# Shaping a nanobody against a TIGR01244 family phosphatase

The starting design is a 126-residue nanobody that lays its CDR2 and CDR3 loops along a helix of its target, a TIGR01244 family phosphatase from Phyllobacteriaceae. All structures and outcomes here are computer predictions, and none has been tested in the laboratory.

Target sequence: MDIKYIAADVAVCGQISQADIAALRAQGFKSLICNRPDGESADQVDAEDIRSVAVAAGLEFRFIPVSPATGITPDNLQNTIDALEELPRPIFAYCRSGARSANLYQAAVMRGARP

Starting design: QVQLVESGGGPVEAGGSLRLSCAASGRTLGDYALAWFRQAPGKEREFLSVLLWRIGFTSIADSVKGRFTMSRDPAKITVYLQMNGLKPEDTAVYYCAAVEVLNWWLAEEGKGEPDWGQGTQVTVSS

The predicted pose of the binder on its target:
Amino acid sequence: MDIKYIAADVAVCGQISQADIAALRAQGFKSLICNRPDGESADQVDAEDIRSVAVAAGLEFRFIPVSPATGITPDNLQNTIDALEELPRPIFAYCRSGARSANLYQAAVMRGARP
Amino acid sequence: QVQLVESGGGPVEAGGSLRLSCAASGRTLGDYALAWFRQAPGKEREFLSVLLWRIGFTSIADSVKGRFTMSRDPAKITVYLQMNGLKPEDTAVYYCAAVEVLNWWLAEEGKGEPDWGQGTQVTVSS
Repeated sequence: MDIKYIAADVAVCGQISQADIAALRAQGFKSLICNRPDGESADQVDAEDIRSVAVAAGLEFRFIPVSPATGITPDNLQNTIDALEELPRPIFAYCRSGARSANLYQAAVMRGARP
Repeated sequence: QVQLVESGGGPVEAGGSLRLSCAASGRTLGDYALAWFRQAPGKEREFLSVLLWRIGFTSIADSVKGRFTMSRDPAKITVYLQMNGLKPEDTAVYYCAAVEVLNWWLAEEGKGEPDWGQGTQVTVSS
């Protein structure tokens, strides 16, 4: 995993697998956000398969997909604002490369979300 | 409109390095993403990298990861593409683009309305 911190307690990364969840918990992350829609690549682990392992490990999980075709929408923007207010920190967000996750975070903060 | 002026292209031998620059003006960049694309002859435009100006986050396309890096100089309002280990297949016109953060996904897919630079030619000889 190539984890990039974009705030003191918010990090982004590319696609993860179920095997990565133990390491994320060991690093102290409390919450995961998946920003990647299912089915973008054949070797992608579906969000639900990540969610089930994450929840079993005691992590909070949100699925807030950002489609490359439609980008940031009122719904995924508001859901991210809510997640940044509500989720226990530190927060780990992922998509294919981390770029959509970082962009959505910036957009949410520009609209008043807790940084 | 953001005005973009690219520079730093030219001929280079395989294995060499080149740094492209893109100087921006005309608007404050706080709500903008700056991106690099390239287009080889007969090919579609290829996304290479993006930098989110406000937070400094960068991302590099898998095809050039490990060889290319993107950075900025806030004082000069300029972004850079450092290209190392250049190969003949890197030969292309390289473009800088500026797009509002909320719309950069569309630009990556070739659908948005970014502000484009003029392009700078990179030619890698073997």

Residues are numbered sequentially along each chain, not by an antibody scheme.

In CDR2, the binder's Phe57 lies between the target's strand residues Lys4 and Val12 and the start of the helix, around Ala99 and Ala102. Binder Leu52 and Ile55 touch the helix farther along. In CDR3, binder Leu102 and Trp105 bridge the helix and the target loop carrying Ile72, while Trp104 rests on target Ala99 and Asn103. At the edges, binder Asp31 meets target Met110, and framework Asp62 forms a salt bridge with target Arg96.

Each design is compared with the parent sequence, meaning the best one so far.

## CDR3 along the helix

Q: What happens when the binder's CDR3 takes Leu102→Asn and Trp104→Tyr together?

A: Predicted affinity decreases. In the parent sequence, Leu102 packs against target Ile72 and Ala107, and Trp104 covers target Ala99 and Asn103. The new design cannot be placed reliably on the target, so its contacts are unknown. A polar amide and a smaller ring may cover these largely nonpolar surfaces less well, but the two effects cannot be separated. Neither replacement is kept.

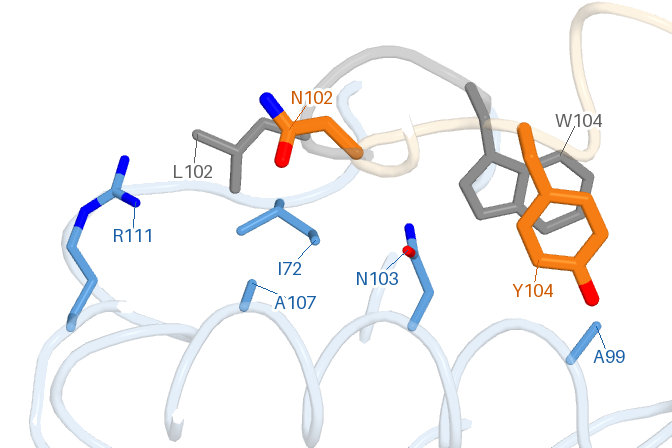
Binder Leu102→Asn and Trp104→Tyr with target Ile72, Ala99, Asn103 and Ala107, showing old side chains in gray, new ones in orange and target residues in blue. Dashes in these pictures mark polar contacts in a single prediction; the text counts only contacts that most of the models share.

Q: How does the binder fare with Leu102→Lys alone?

A: It is predicted to bind worse, and no dependable binding mode emerges. Lysine would bring a positive charge to the spot where leucine meets target Ile72 and Ala107, neither of which can compensate for it. That mismatch is a plausible cause, and Leu102 stays.

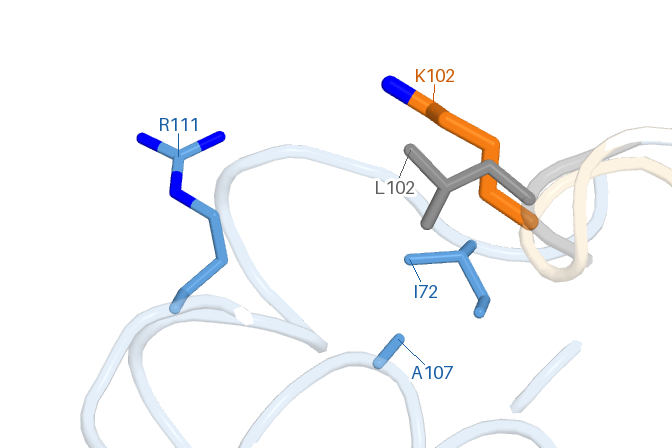
Binder Leu102→Lys with target Ile72, Ala107 and Arg111.

## CDR2 and the neighbouring loops

Q: What do Ile55→Leu and Gly56→Asn do in the binder's CDR2?

A: The modelled interaction gets stronger. Ile55 packs only against target Gln106, whereas Leu55 also reaches Ile6 and Tyr105. Leucine branches farther from the backbone, which may help it span the gap between strand and helix. Position 56 has no consistent target contact before or after, though replacing glycine could alter the loop's shape, so the gain belongs to the pair. Both enter the parent sequence.

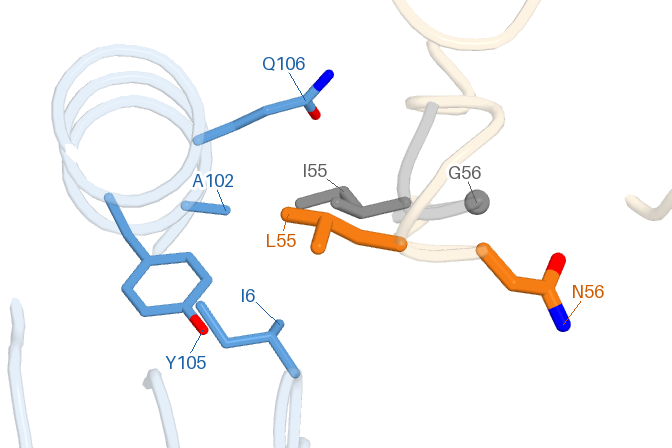
Binder Ile55→Leu and Gly56→Asn with target Ile6, Ala102, Tyr105 and Gln106.

Q: What follows from Phe57→Glu in the same loop?

A: The result is a large predicted loss. The binder's phenyl ring sits among target Lys4, Ile6, Val12, Ala99 and Ala102, and with glutamate the complex has no well-defined arrangement. Although Lys4 offers an opposite charge, the patch is mostly hydrophobic and probably suits a ring better than a carboxylate. Phe57 is retained.

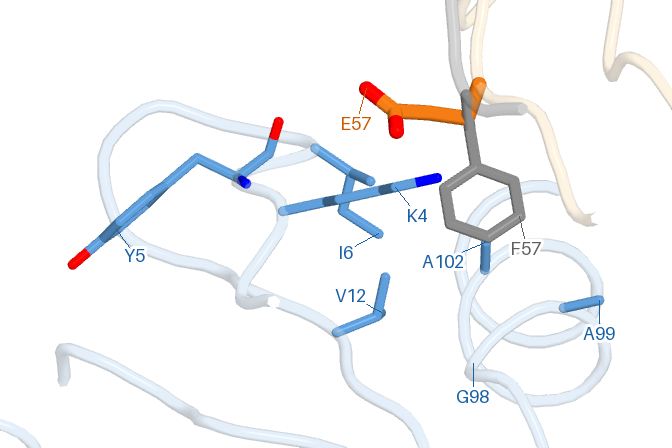
Binder Phe57→Glu with target Lys4, Ile6, Val12, Ala99 and Ala102.

Q: And Phe57→Arg, combined with Val101→Leu in the binder's CDR3?

A: This design scores far below the parent sequence, and its placement is uncertain. Arginine would put a charge into the ring's hydrophobic patch, close to the like-charged target Lys4. Val101 packs against target Gln106 and makes a backbone hydrogen bond to Asn103, and leucine's effect there is not isolated. The glutamate result makes position 57 the likelier cause. Both replacements are dropped.

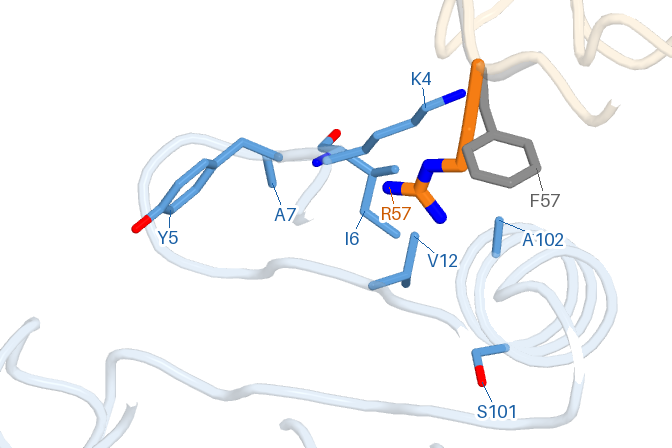
Binder Phe57→Arg, with the variant laid onto the earlier design's pose, beside target Lys4, Ile6, Val12 and Ala102.

Q: How does the binder respond to Leu55→Ile in CDR2 plus Trp104→Phe in CDR3?

A: Predicted affinity is essentially unchanged. Ile55 keeps target Ile6 but loses Tyr105 and Gln106, and binder Arg54 now packs against Gln106. Phe104 still touches target Asn103, without tryptophan's hydrogen bond to it or its contact with Ala99. Those contacts appear dispensable in this combination, although opposing effects could be cancelling. The parent sequence stands.

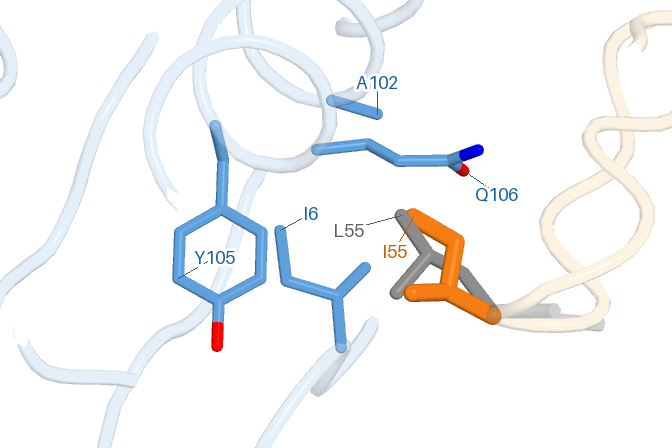
Binder Leu55→Ile with target Ile6, Ala102, Tyr105 and Gln106.

Q: What about Asp31→Asn in the binder's CDR1 with Leu52→Val in CDR2?

A: The modelled interaction gets weaker. Asn31 touches target Met110 just as aspartate does. Valine at 52 gives up leucine's contact with target Ala102 and meets Gln106 instead. Binder Arg54 also picks up target Gln106, and binder Val101 gains target Ala107. The shorter side chain at 52 may fit the helix less well, but the lost charge at 31 could matter too. Neither is carried forward.

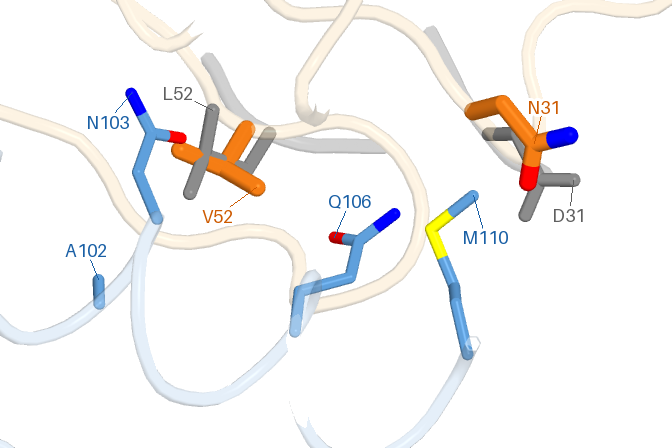
Binder Asp31→Asn and Leu52→Val with target Ala102, Asn103, Gln106 and Met110.

Q: What is the effect of Leu52→Ile and Ser59→Thr, both in the binder's CDR2?

A: Predicted affinity decreases sharply, and the design finds no convincing position on the target. In the parent sequence, Leu52 rests on target Ala102, while Ser59 only grazes Ser97 and Ala99. Both replacements add a branch next to the backbone, which could crowd the helix or distort CDR2. Valine at 52 shares that branching, but neither design tests the position alone. Leu52 and Ser59 remain.

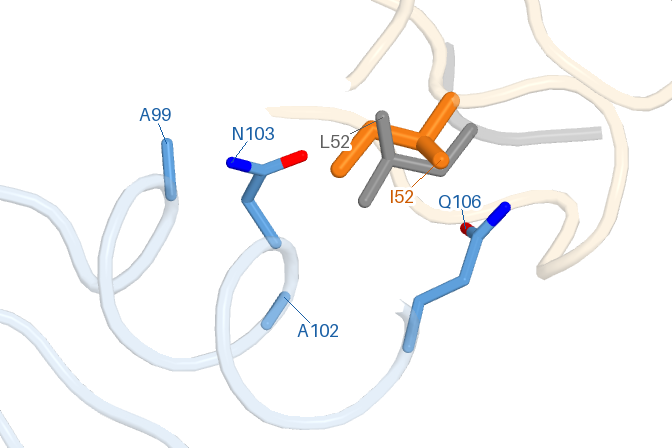
Binder Leu52→Ile with target Ala99, Ala102, Asn103 and Gln106.

## CDR3 between the helix and the adjacent target loop

Q: What does Leu102→Ala do in the binder's CDR3?

A: The design is predicted to bind much worse, with no trustworthy pose. Leucine packs against target Ala107, and alanine's methyl group probably cannot span that distance. Together with the lysine result, this suggests that the position needs both nonpolar character and reach. The replacement is discarded.

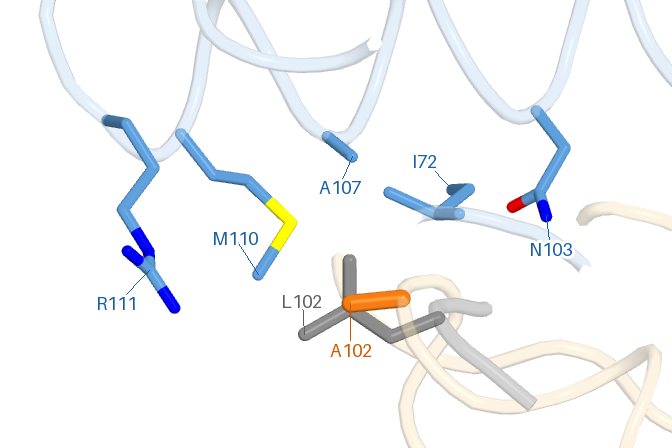
Binder Leu102→Ala with target Ile72, Ala107, Met110 and Arg111.

Q: How does Leu102→Val fare alongside Thr58→Trp in the binder's CDR2?

A: The pair brings a large predicted loss and leaves the docking unresolved. Valine is shorter than the leucine that reaches target Ala107. Thr58 makes a backbone hydrogen bond to target Lys4, and a bulky indole could disturb that stretch of CDR2. Either change might be responsible, and neither is adopted.

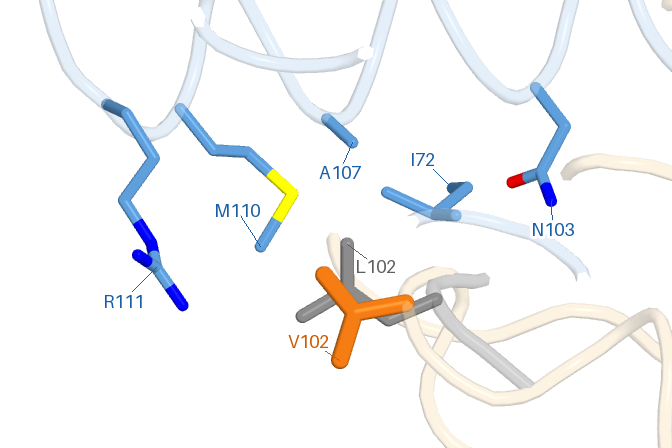
Binder Leu102→Val with target Ile72, Ala107, Met110 and Arg111.

Q: What comes of Trp104→Leu and Leu106→Phe in the binder's CDR3?

A: Predicted affinity increases. Leu104 still packs against target Asn103, but loses tryptophan's hydrogen bond to it and the contact with Ala99. Leu106 has no persistent target contact, whereas Phe106 lies against target Val66, Gly71 and Arg100. An aromatic face suits such a surface, since it can cover exposed glycine backbone and lie along an arginine side chain.

The surrounding contacts shift too. Binder Val101 gains target Ala107 but loses its backbone hydrogen bond to Asn103, binder Leu102 reaches target Arg111, and binder Trp105 exchanges target Ile72 for Thr70. The new ring is an attractive explanation, but the smaller residue at 104 may help the loop settle. Both replacements join the parent sequence.

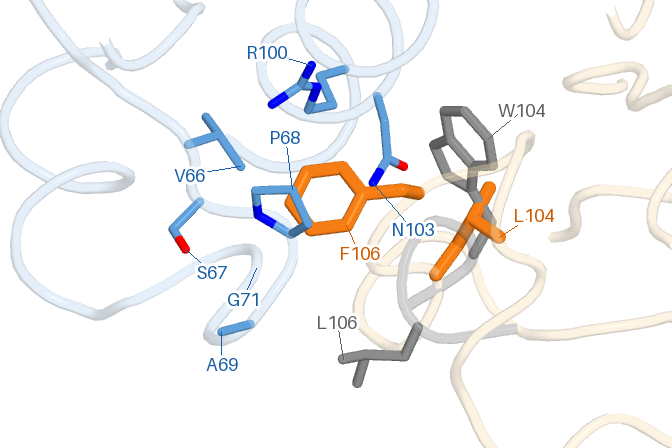
Binder Trp104→Leu and Leu106→Phe, with the old binder laid onto the new pose, beside target Val66, Gly71, Arg100 and Asn103.

Q: What happens with Pro114→Tyr, near the end of the binder's CDR3?

A: The modelled interaction gets much stronger. Neither proline nor tyrosine stays in contact with the target, so direct packing does not explain it. Elsewhere, binder Trp105 gains a backbone-to-backbone hydrogen bond with target Ile72, and binder Ala107 packs against target Asn103 and forms a backbone hydrogen bond to it. Binder Leu52 loses a contact with target Asn103, and binder Val101 loses target Ala107. Removing proline's backbone constraint, or adding tyrosine's ring, may let CDR3 take a better-fitting shape. Tyr114 is carried forward.

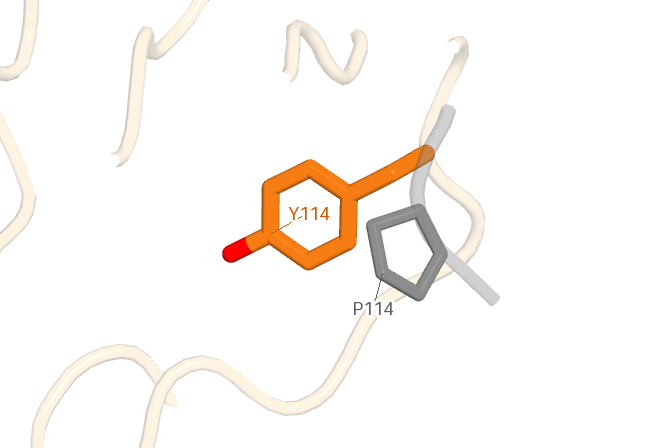
Binder Pro114→Tyr, with no target residue close enough to be drawn.

## CDR2 between the strands and the helix

Q: What do the binder replacements Leu55→Tyr in CDR2 and Val101→Ile in CDR3 produce?

A: The design scores about level with the parent sequence. Tyr55 keeps target Ile6, Tyr105 and Gln106, loses Ala102 and adds a backbone hydrogen bond to Lys4. Ile101 retains valine's contacts with target Gln106 and Met110 and adds target Ala107. Both sites seem to accommodate larger side chains, with no net predicted benefit, so Leu55 and Val101 stay.

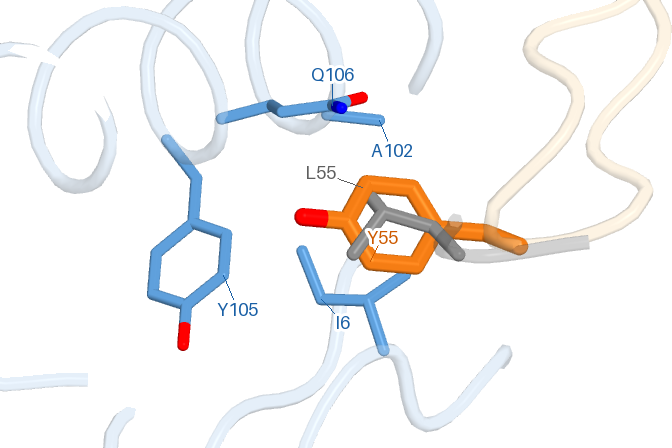
Binder Leu55→Tyr with target Ile6, Ala102, Tyr105 and Gln106.

Q: How does Phe57→Asp affect the binder?

A: It is predicted to bind worse. Asp57 forms a salt bridge with target Lys4 and still touches Ala102, but the ring's packing against Val12, Gly98 and Ala99 disappears. Binder Val101 regains target Ala107. As the glutamate and arginine designs also suggest, charge seems a poor substitute for hydrophobic coverage here, even when an ion pair forms. Phe57 is kept.

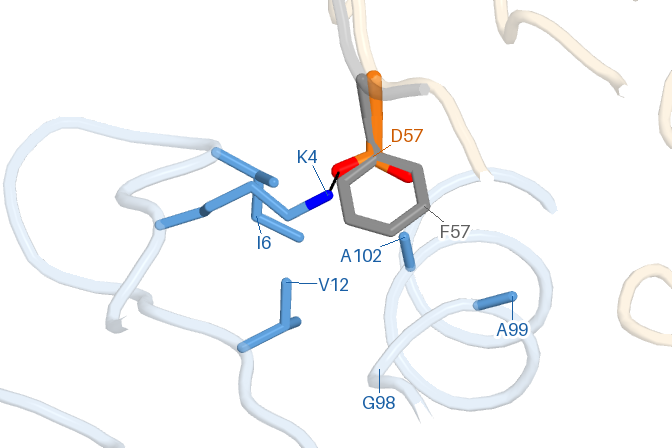
Binder Phe57→Asp with target Lys4, Val12, Gly98, Ala99 and Ala102.

Q: What does the charge reversal Arg54→Asp do in the binder's CDR2?

A: Predicted affinity holds roughly steady. Both side chains merely brush target Gln106, and binder Val101 again picks up target Ala107. Position 54 probably lies too far toward the rim for its charge to matter much. The parent sequence keeps arginine.

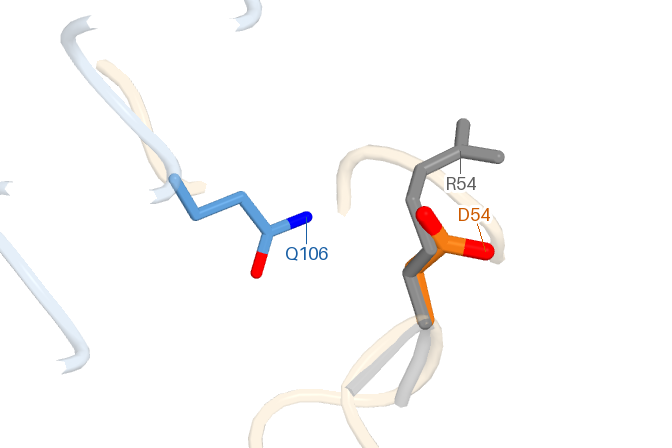
Binder Arg54→Asp with target Gln106.

## The whole interface

The best design carries Ile55→Leu, Gly56→Asn, Trp104→Leu, Leu106→Phe and Pro114→Tyr. It is predicted to bind far better than the starting design, and its interface is modelled with confidence.

Final design: QVQLVESGGGPVEAGGSLRLSCAASGRTLGDYALAWFRQAPGKEREFLSVLLWRLNFTSIADSVKGRFTMSRDPAKITVYLQMNGLKPEDTAVYYCAAVEVLNLWFAEEGKGEYDWGQGTQVTVSS

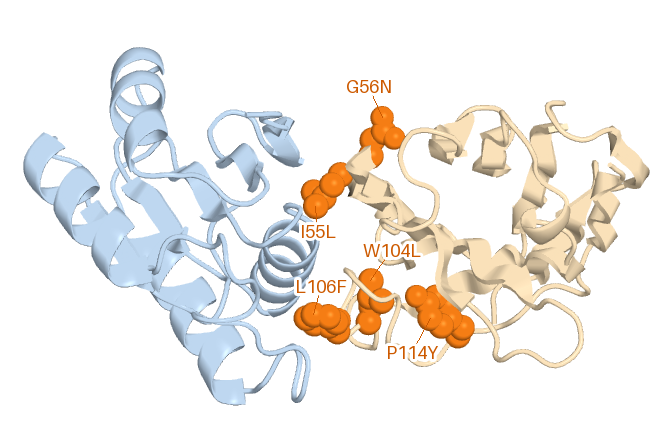
The whole final complex, with the target in pale blue, the binder in pale orange and the side chains that differ from the start as orange spheres.

The predictions favor hydrophobic coverage on both sides of the target helix. On the strand side, binder position 57 does best with phenylalanine over target Lys4, Val12, Ala99 and Ala102. Leucine at binder position 52 also rests on target Ala102, while position 55, beside target Ile6 and Tyr105, seems to accept several bulky side chains.

In CDR3, they favor leucine at 102, against target Ala107, Met110 and Arg111, and the pairing of Leu104 on target Asn103 with Phe106 on target Val66, Pro68, Gly71 and Arg100. Tyrosine is preferred over proline at 114, apparently for the loop's shape. The final model also has backbone hydrogen bonds from binder Trp105 to target Ile72 and from binder Leu104 and Ala107 to target Asn103. Binder Asp62 forms a salt bridge with target Arg96, and binder Glu108 with both Arg96 and Arg100, although Trp105 and these acidic residues are never varied.

The predictions argue against charge at binder position 57, against short or polar side chains at 102 and, more tentatively, against branching next to the backbone at 52.